An arginine on one of the target's loops stands out in a site made mostly of leucines, phenylalanines and other nonpolar residues. The target is 1-acyl-sn-glycerol-3-phosphate acyltransferase from a Clostridiales bacterium, possibly just one domain of it. Every structure and outcome here comes from computation, and nothing has been measured.

Target sequence: MSELKKQDKTLSKPADTNKPSKVYSVVLAAARVLLKTILPVKYHGLEHVSDMKAPYILMANHTTMLDPFMMAVAIPQYQIRFIGKKELWKIKPFAWFANQIRAIPVDRHNTDMEAMRACMRVTREGHVLGIFPEGTRHHEGLMTELESGVAMIALRSKVPLVPVYIAGKLGLFRTLHVYVGEPILMDDLRAEGINTQTCQALLGRITETYAALDAARPEA

Starting binder: SHNSGLTEEEREAVELEIQILAAQYMFLSMFLYEAENEEGDEEMAEGLRKIMRRIARMIRRLAAML

Predicted starting complex, target first:
């Protein structure tokens, strides 16, 4: 079966694999209440994804363990798939939430190939992939320490790459602003080929996109 | 009738609210873990503990209705 037919079959799969389970729906409802009340979040730029059909990649800077749920509330029609470190499943409350959001455990001893295959499978199966390209929650700058594998995944997946800027950290009764940007263009880089140079070029575009989103914030 | 005089519909609604509150408690426990162990933000941790205690009391009151 050709790659195009595989993509067509994945995109035509029943929406039930993209629809939340009953337990996930309870988790999402709980998150919505918290993010409208005691941990308030205001979303900007949702129009950039409101009409977008899965599959696509939703990318964000990583600020807290709750970041996946902030992204999930933004895109309620799809259950976003995240890659998580396998060690997270050893801590019961974290494992329970990771399973509810259908996070995919990855063994860090084999991370490059297993993580890439898992990410590619998510998009081939017609799902929204959520990624944090910095790899950790604690960074010295905004999207300046990017894992090179992120560019490879984005270029190879051939789906839209949507940036999400989480402009700070969640706080009690203090509004956090989350910005959804326009998809990052990369068709020219794919046309040049998928190699070290085009991956580095894409990483540069990602860094520049987040710098521009930060500079353009109305509250800045 | 039911164990507490609730209709079946009322019992299901109370059970759902308990599930939502429990999920909120678990969300806040993840945030509390981060505040205590990765950020060292005791002011945030104390605020979270106060809210979590209120949620636990709400769960107990609802469970007593069943």
């Amino acid at each position: 079966m050709s790659e195009l037919k595989k993509q067509d079959k994945t995109l035509s799969k029943p929406a039930d694999t993209n629809k939340p389970s009953k337990v996930y729906s309870v988790v999402l409802a709980a998150a919505r209440v918290l993010l409208k009340t005691i941990l308030p979040v205001k979303y900007h730029g949702l129009e950039h994804v409101s009409d977008m059909k899965a599959p696509y990649i939703l990318m964000a800077n990583h600020t807290t363990m709750l970041d996946p749920f902030m992204m999930a509330v933004a895109i309620p029609q799809y259950q976003i798939r995240f890659i998580g470190k396998k060690e997270l499943w050893k801590i019961k409350p974290f494992a329970w939430f990771a399973n509810q959001i259908r996070a995919i455990p990855v063994d860090r001893h084999n991370t490059d190939m297993e993580a890439m295959r898992a990410c590619m499978r998510v998009t081939r199966e017609g799902h929204v992939l959520g990624i944090f390209p910095e790899g950790t929650r604690h960074h010295e700058g905004l999207m300046t320490e990017l894992e090179s594998g992120v560019a490879m995944i984005a270029l190879r997946s051939k789906v839209p790459l949507v940036p999400v800027y989480i402009a700070g950290k969640l706080g009690l009764f203090r509004t956090l602003h989350v910005y959804v940007g326009e998809p990052i263009l990369m068709d020219d880089l794919r046309a040049e080929g998928i190699n070290t140079q085009t991956c580095q070029a894409l990483l540069g575009r990602i860094t520049e996109t987040y710098a521009a989103l930060d500079a353009a914030r109305p509250e800045a | 009738s039911h164990n507490s005089g609730l209709t079946e519909e009322e019992r299901e609604a109370v059970e759902l609210e308990i599930q939502i509150l429990a999920a909120q408690y678990m969300f806040l426990s993840m945030f509390l873990y981060e505040a205590e162990n990765e950020e060292g933000d005791e002011e945030m941790a104390e605020g979270l503990r106060k809210i979590m205690r209120r949620i636990a009391r709400m769960i107990r009151r609802l469970a007593a209705m069943l």

The 66-residue minibinder lays its first helix across the site, where its Glu34 and Glu38 form salt bridges with that arginine, Arg137. Its second helix meets the target's Ile38, Gly171 and Leu172. Each mutant is made from, and compared with, the current lead, initially the starting design.

## Mutant 1: F31R

F31R raises predicted affinity. The binder's Phe31, in the first helix, rests against the target's Leu39, Leu66 and Leu170. Arginine instead lies along the target's Thr64 and hydrogen-bonds to the Leu170 backbone, while the binder's Gln24 gains a backbone hydrogen bond and Glu34 and Glu38 each lose a hydrogen bond. A flexible side chain may suit this border between polar and nonpolar surface better than a rigid ring. This mutant becomes the current lead.

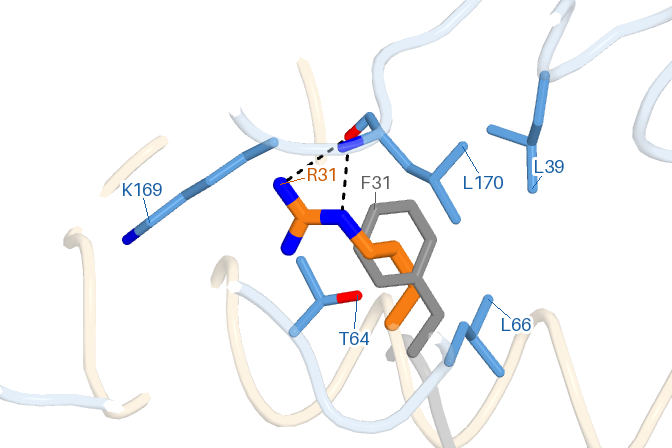
F31R, with the old side chain in gray, the new one in orange, and target residues including Thr64, Leu66 and Leu170 in blue. Dashes in these pictures mark polar contacts in a single prediction; the description keeps to bonds found in a majority of the models.

## Mutant 2: Q24M and R31L

With Q24M and R31L, the modelled interface improves. Binder position 24 gives up its hydrogen bond to the target's Ala30 backbone, but methionine keeps touching Ala30 and Leu34 and adds Val33. Leucine at 31 recovers the target contacts phenylalanine had, with Leu39, Leu66 and Leu170. Both put flexible hydrocarbon against nonpolar surface, a plausible source of the gain, though their shares cannot be separated. Both are carried forward.

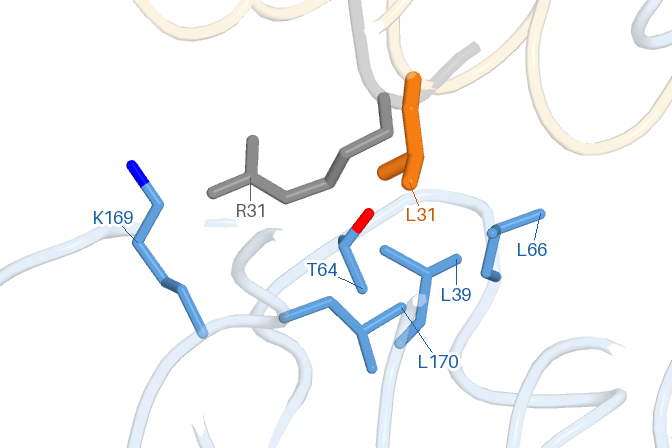
R31L beside the target's Leu39, Thr64, Leu66 and Leu170.

## Mutant 3: S29D

S29D is predicted to be harmless. The binder's Ser29 only grazes the target's Pro93, and aspartate leans on it more fully. A proline ring offers the carboxylate no partner, which may be why closer contact brings nothing. Serine stays.

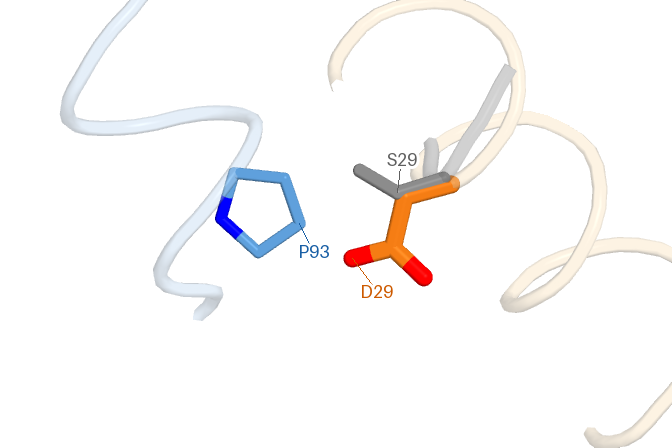
S29D next to the target's Pro93.

## Mutant 4: L28V and E34T

Computed binding goes down sharply with L28V and E34T. Valine at binder position 28 still touches the target's Leu34. Threonine at 34 keeps contact with the target's Met65 but loses glutamate's hydrogen bonds to Thr64 and the Met65 backbone, along with the Arg137 salt bridge. That lost network is the likelier cause, although both new residues are also beta-branched and less comfortable in a helix. Neither is kept.

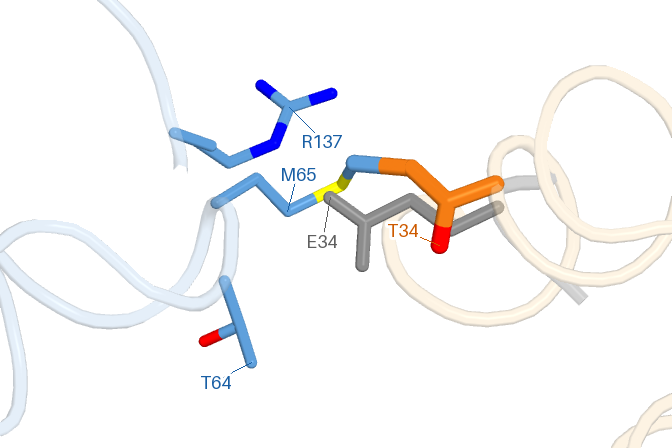
E34T with the target's Thr64, Met65 and Arg137.

## Mutant 5: A23I

A23I leaves predicted affinity about where it was. The binder's Ala23 hardly reaches the target, whereas isoleucine meets its Val26, Val27, Ala30 and Phe97. Meanwhile the binder's Ile20, a turn away, loses the target's Ala29, perhaps offsetting the added contact. The current lead stands.

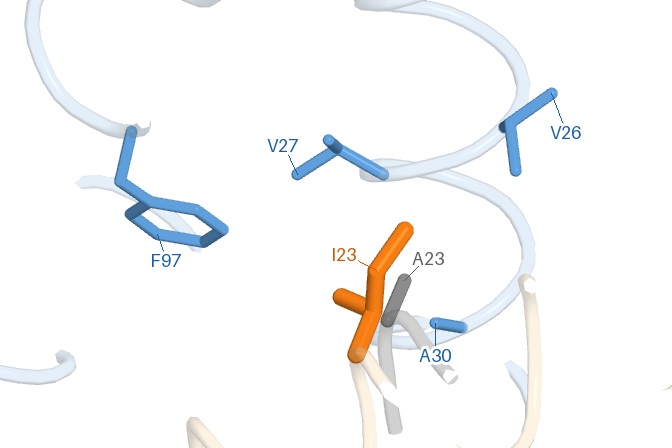
A23I among the target's Val26, Val27, Ala30 and Phe97.

## Mutant 6: Q19S and F27Y

The modelled interface is no better or worse with Q19S and F27Y. Binder position 19 only brushes the target's Val26 either way. Tyrosine at 27 keeps phenylalanine's nonpolar surroundings, including the target's Leu34, Leu66, Phe69 and Phe97, and adds a hydrogen bond to the Val27 backbone. That bond may merely repay the cost of burying a hydroxyl. Both are set aside.

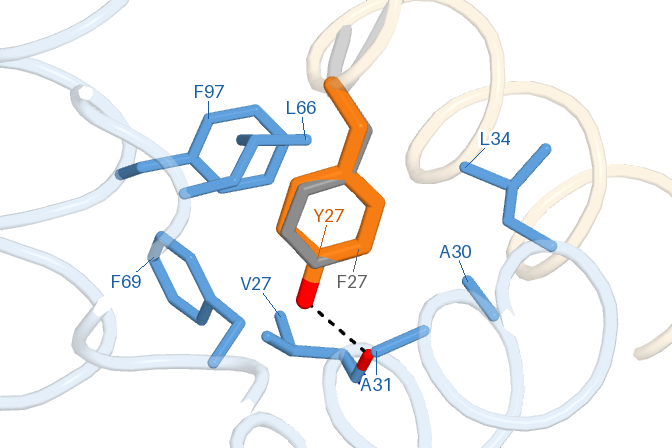
F27Y surrounded by the target's Val27, Leu34, Leu66, Phe69 and Phe97.

## Mutant 7: S29I and I51L

Together, S29I and I51L are predicted to be harmless. Binder position 29 stays peripheral, now skimming the target's Phe94 rather than Pro93. In the second helix, leucine at 51 holds the target's Ile38 but lets go of Phe173, apparently a dispensable contact. The current lead is unchanged.

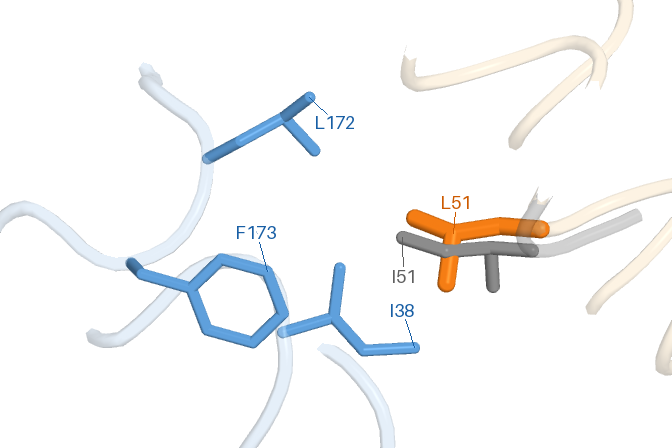
I51L near the target's Ile38, Leu172 and Phe173.

## Mutant 8: L28Y and E38N

Predicted affinity falls steeply with L28Y and E38N. In the current lead, the binder's Leu28 sits against the target's Leu34, and Glu38 pairs with Arg137. The mutant cannot be placed on the target reliably, so it has no new contacts to interpret. Crowding by tyrosine is one possible cause, but the effect of asparagine cannot be separated from it. Both are dropped.

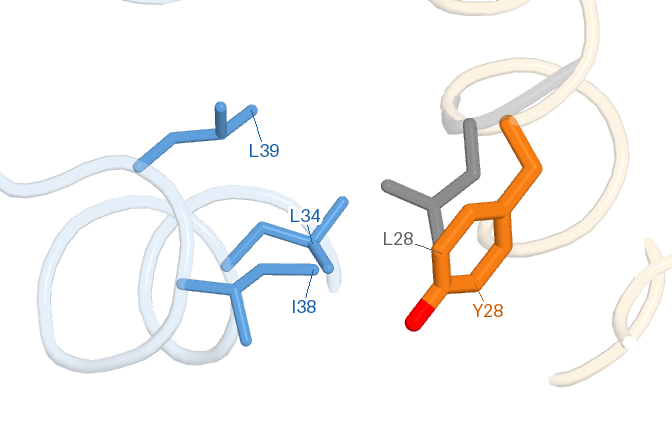
L28Y with the target's Leu34, Ile38 and Leu39.

## Mutant 9: L48I

Computed binding holds steady with L48I. Isoleucine in the second helix makes firmer contact with the target's Leu172 than leucine does, while the binder's Leu31 loses the target's Leu170. This looks like an even trade along one loop, and leucine stays.

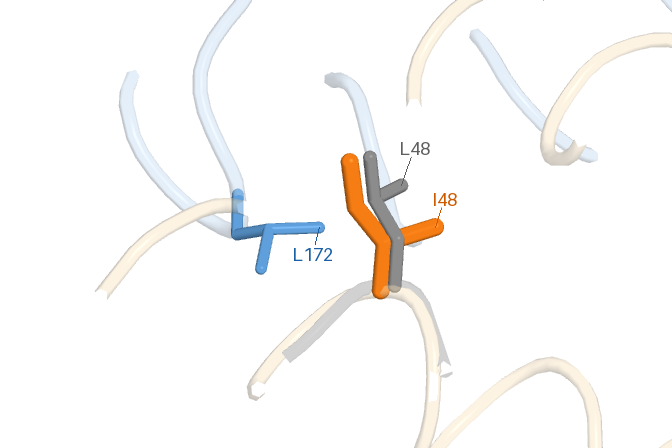
L48I beside the target's Leu172.

## Mutant 10: F27I and E39R

The modelled interface improves with F27I and E39R. The smaller isoleucine at binder position 27 retains the target's Ala30, Ala31, Leu34 and Phe69 but no longer reaches Val27, Leu66 or Phe97. At 39, glutamate's salt bridge with the target's Lys169 gives way to an arginine that lies against His139 and hydrogen-bonds to it and to the Thr63 backbone.

Neighbors shift too: the binder's Leu28 gains the target's Ile38, and Leu31 trades Leu39 and Leu170 for Met65. The new polar contacts or a better-seated helix could explain the gain, and neither mutation is tested alone. Both enter the current lead.

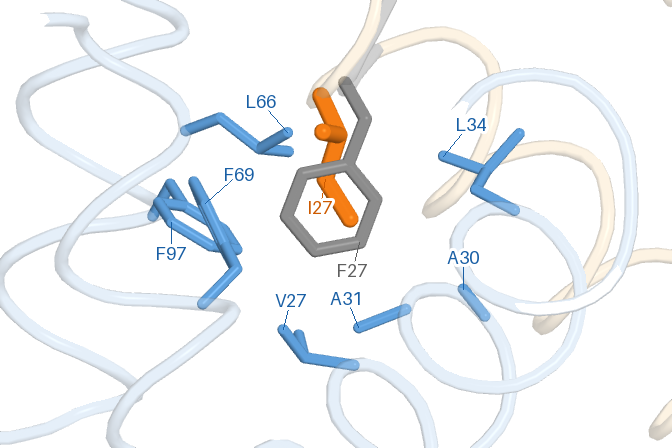
F27I among the target's Ala30, Ala31, Leu34, Phe69 and Phe97.

## Mutant 11: L28Q and E38L

L28Q with E38L makes no real difference to predicted affinity. Glutamine at binder position 28 keeps the target's Leu34 but not Ile38. Leucine at 38 forfeits the Arg137 salt bridge and makes only glancing contact. That bridge thus appears dispensable here, which hints that tyrosine was the greater problem in mutant 8, although the lead has since changed. Neither mutation is adopted.

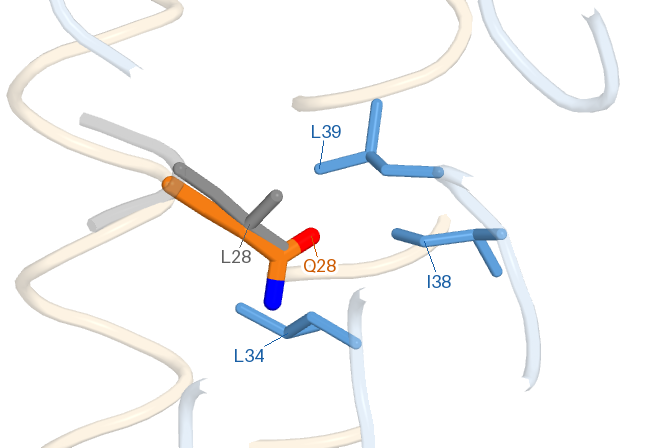
L28Q near the target's Leu34, Ile38 and Leu39.

## Mutant 12: Q19E and L48M

The pair Q19E and L48M is predicted to be harmless. Glutamate at binder position 19 approaches the target's Lys22 without forming a salt bridge, and methionine at 48 is as loosely associated with the target's Leu172 as leucine was. Both positions seem too peripheral to matter much, and the current lead remains.

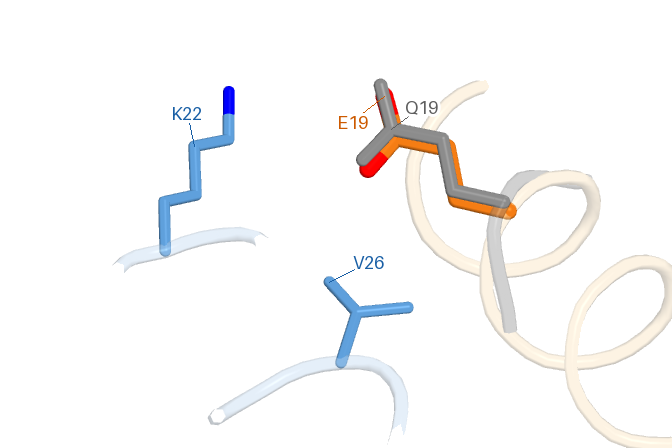
Q19E near the target's Lys22 and Val26.

## Mutant 13: L28F and M44W

Computed binding goes down with L28F and M44W. Phenylalanine at binder position 28 adds the target's Leu39 to Leu34 and Ile38, and tryptophan at 44 covers the same Leu170 to Leu172 stretch of the target as methionine. The binder's Ile27, however, loses the target's Ala30. The contacts explain little, though the bulky rings may displace the helices. Both are discarded.

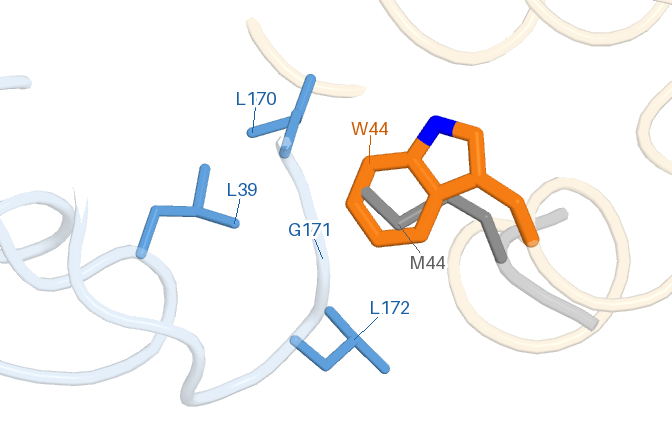
M44W against the target's Leu170, Gly171 and Leu172.

## Mutant 14: A23E and I51L

A23E and I51L neither raise nor lower predicted affinity appreciably. Glutamate at binder position 23 keeps the target's Val27, reaches Trp96 and hydrogen-bonds to Gln100. Leucine at 51 matches isoleucine's contacts with the target's Ile38 and Leu172. As in mutant 5, extra reach from position 23 comes with losses elsewhere, here at the binder's Leu28 and Tyr33. Neither is carried forward.

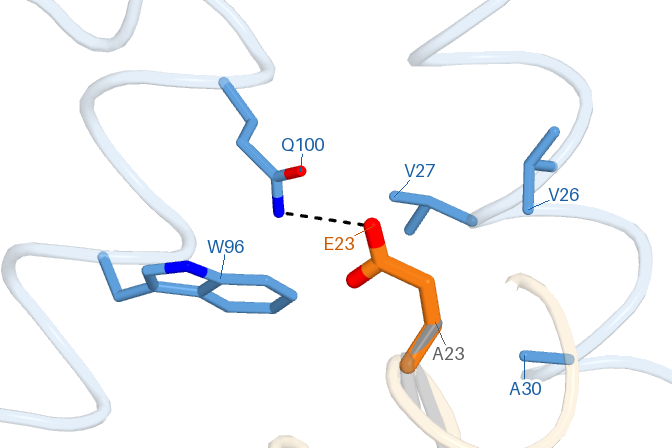
A23E with the target's Val27, Trp96 and Gln100.

## Mutant 15: I20L and L31E

I20L combined with L31E is predicted to be harmful. Binder position 20 still touches the target's Ala29 and Ala30. Glutamate at 31 hydrogen-bonds to the target's Met65 backbone but places a carboxylate against Leu66 and Leu170, and several nearby contacts disappear. Burying that charge is the likely cost. Arginine, helpful here earlier in the models, is longer and can carry its charge away from the leucines. The current lead is retained.

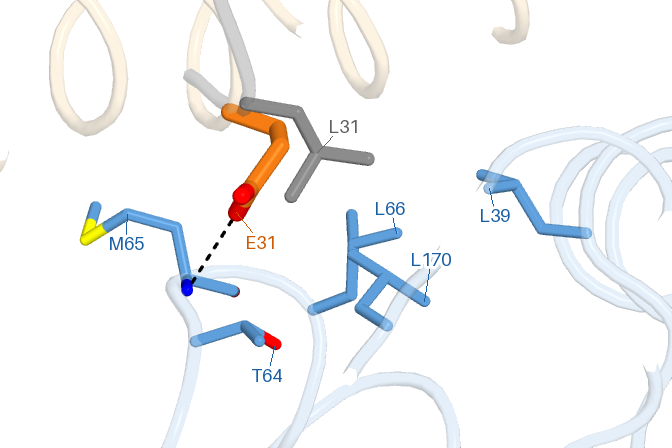
L31E beside the target's Met65, Leu66 and Leu170.

## Mutant 16: M26R and E34Q

The modelled interface deteriorates with M26R and E34Q. Arginine at binder position 26 keeps the target's Phe97 and exchanges Pro93 for Trp96, bringing charge to a nonpolar patch. Glutamine at 34 preserves the hydrogen bond to the target's Met65 backbone but cannot form the Arg137 salt bridge. Together with mutant 4, this suggests that the charge at 34 matters, though neither mutant isolates it. Neither mutation is kept.

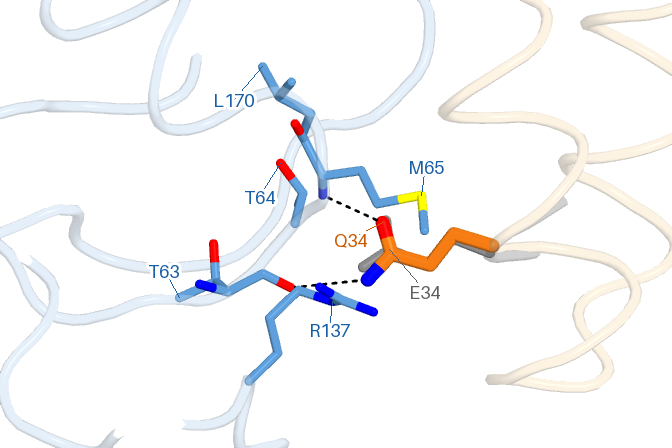
E34Q with the target's Thr64, Met65 and Arg137.

## What the predictions favor

The best design is mutant 10, which differs from the start by Q24M, F27I, F31L and E39R. Its predicted binding is far better than the starting design's, and its interface is modelled with confidence.

Final binder: SHNSGLTEEEREAVELEIQILAAMYMILSMLLYEAENERGDEEMAEGLRKIMRRIARMIRRLAAML

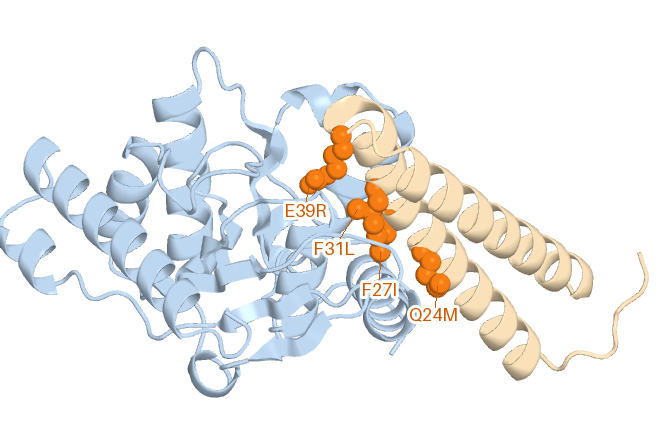
The final complex, with the target in pale blue, the binder in pale orange and side chains that differ from the start as orange spheres.

The predictions favor medium-sized, nonaromatic side chains along the binder's first helix: Met24, Ile27, Leu28 and Leu31 cover the target's Ala30, Leu34, Ile38, Leu66 and Phe69. The binder's Met26 and Met30 meet the target's phenylalanines, while Met44 and Ile51 hold the second helix against its Leu172. At the polar end, the models favor glutamate at binder position 34 for the target's Arg137 and Met65 backbone, and arginine at 39 for its Thr63 and His139.

Binder positions 19, 23, 29 and 48 tolerate the substitutions tried, and the salt bridge from 38 appears optional. The changes to avoid, all inferred from paired mutations, are removing the charge at 34, placing an acid at 31, and putting an aromatic ring at 28, with arginine at 26 and tryptophan at 44 also suspect.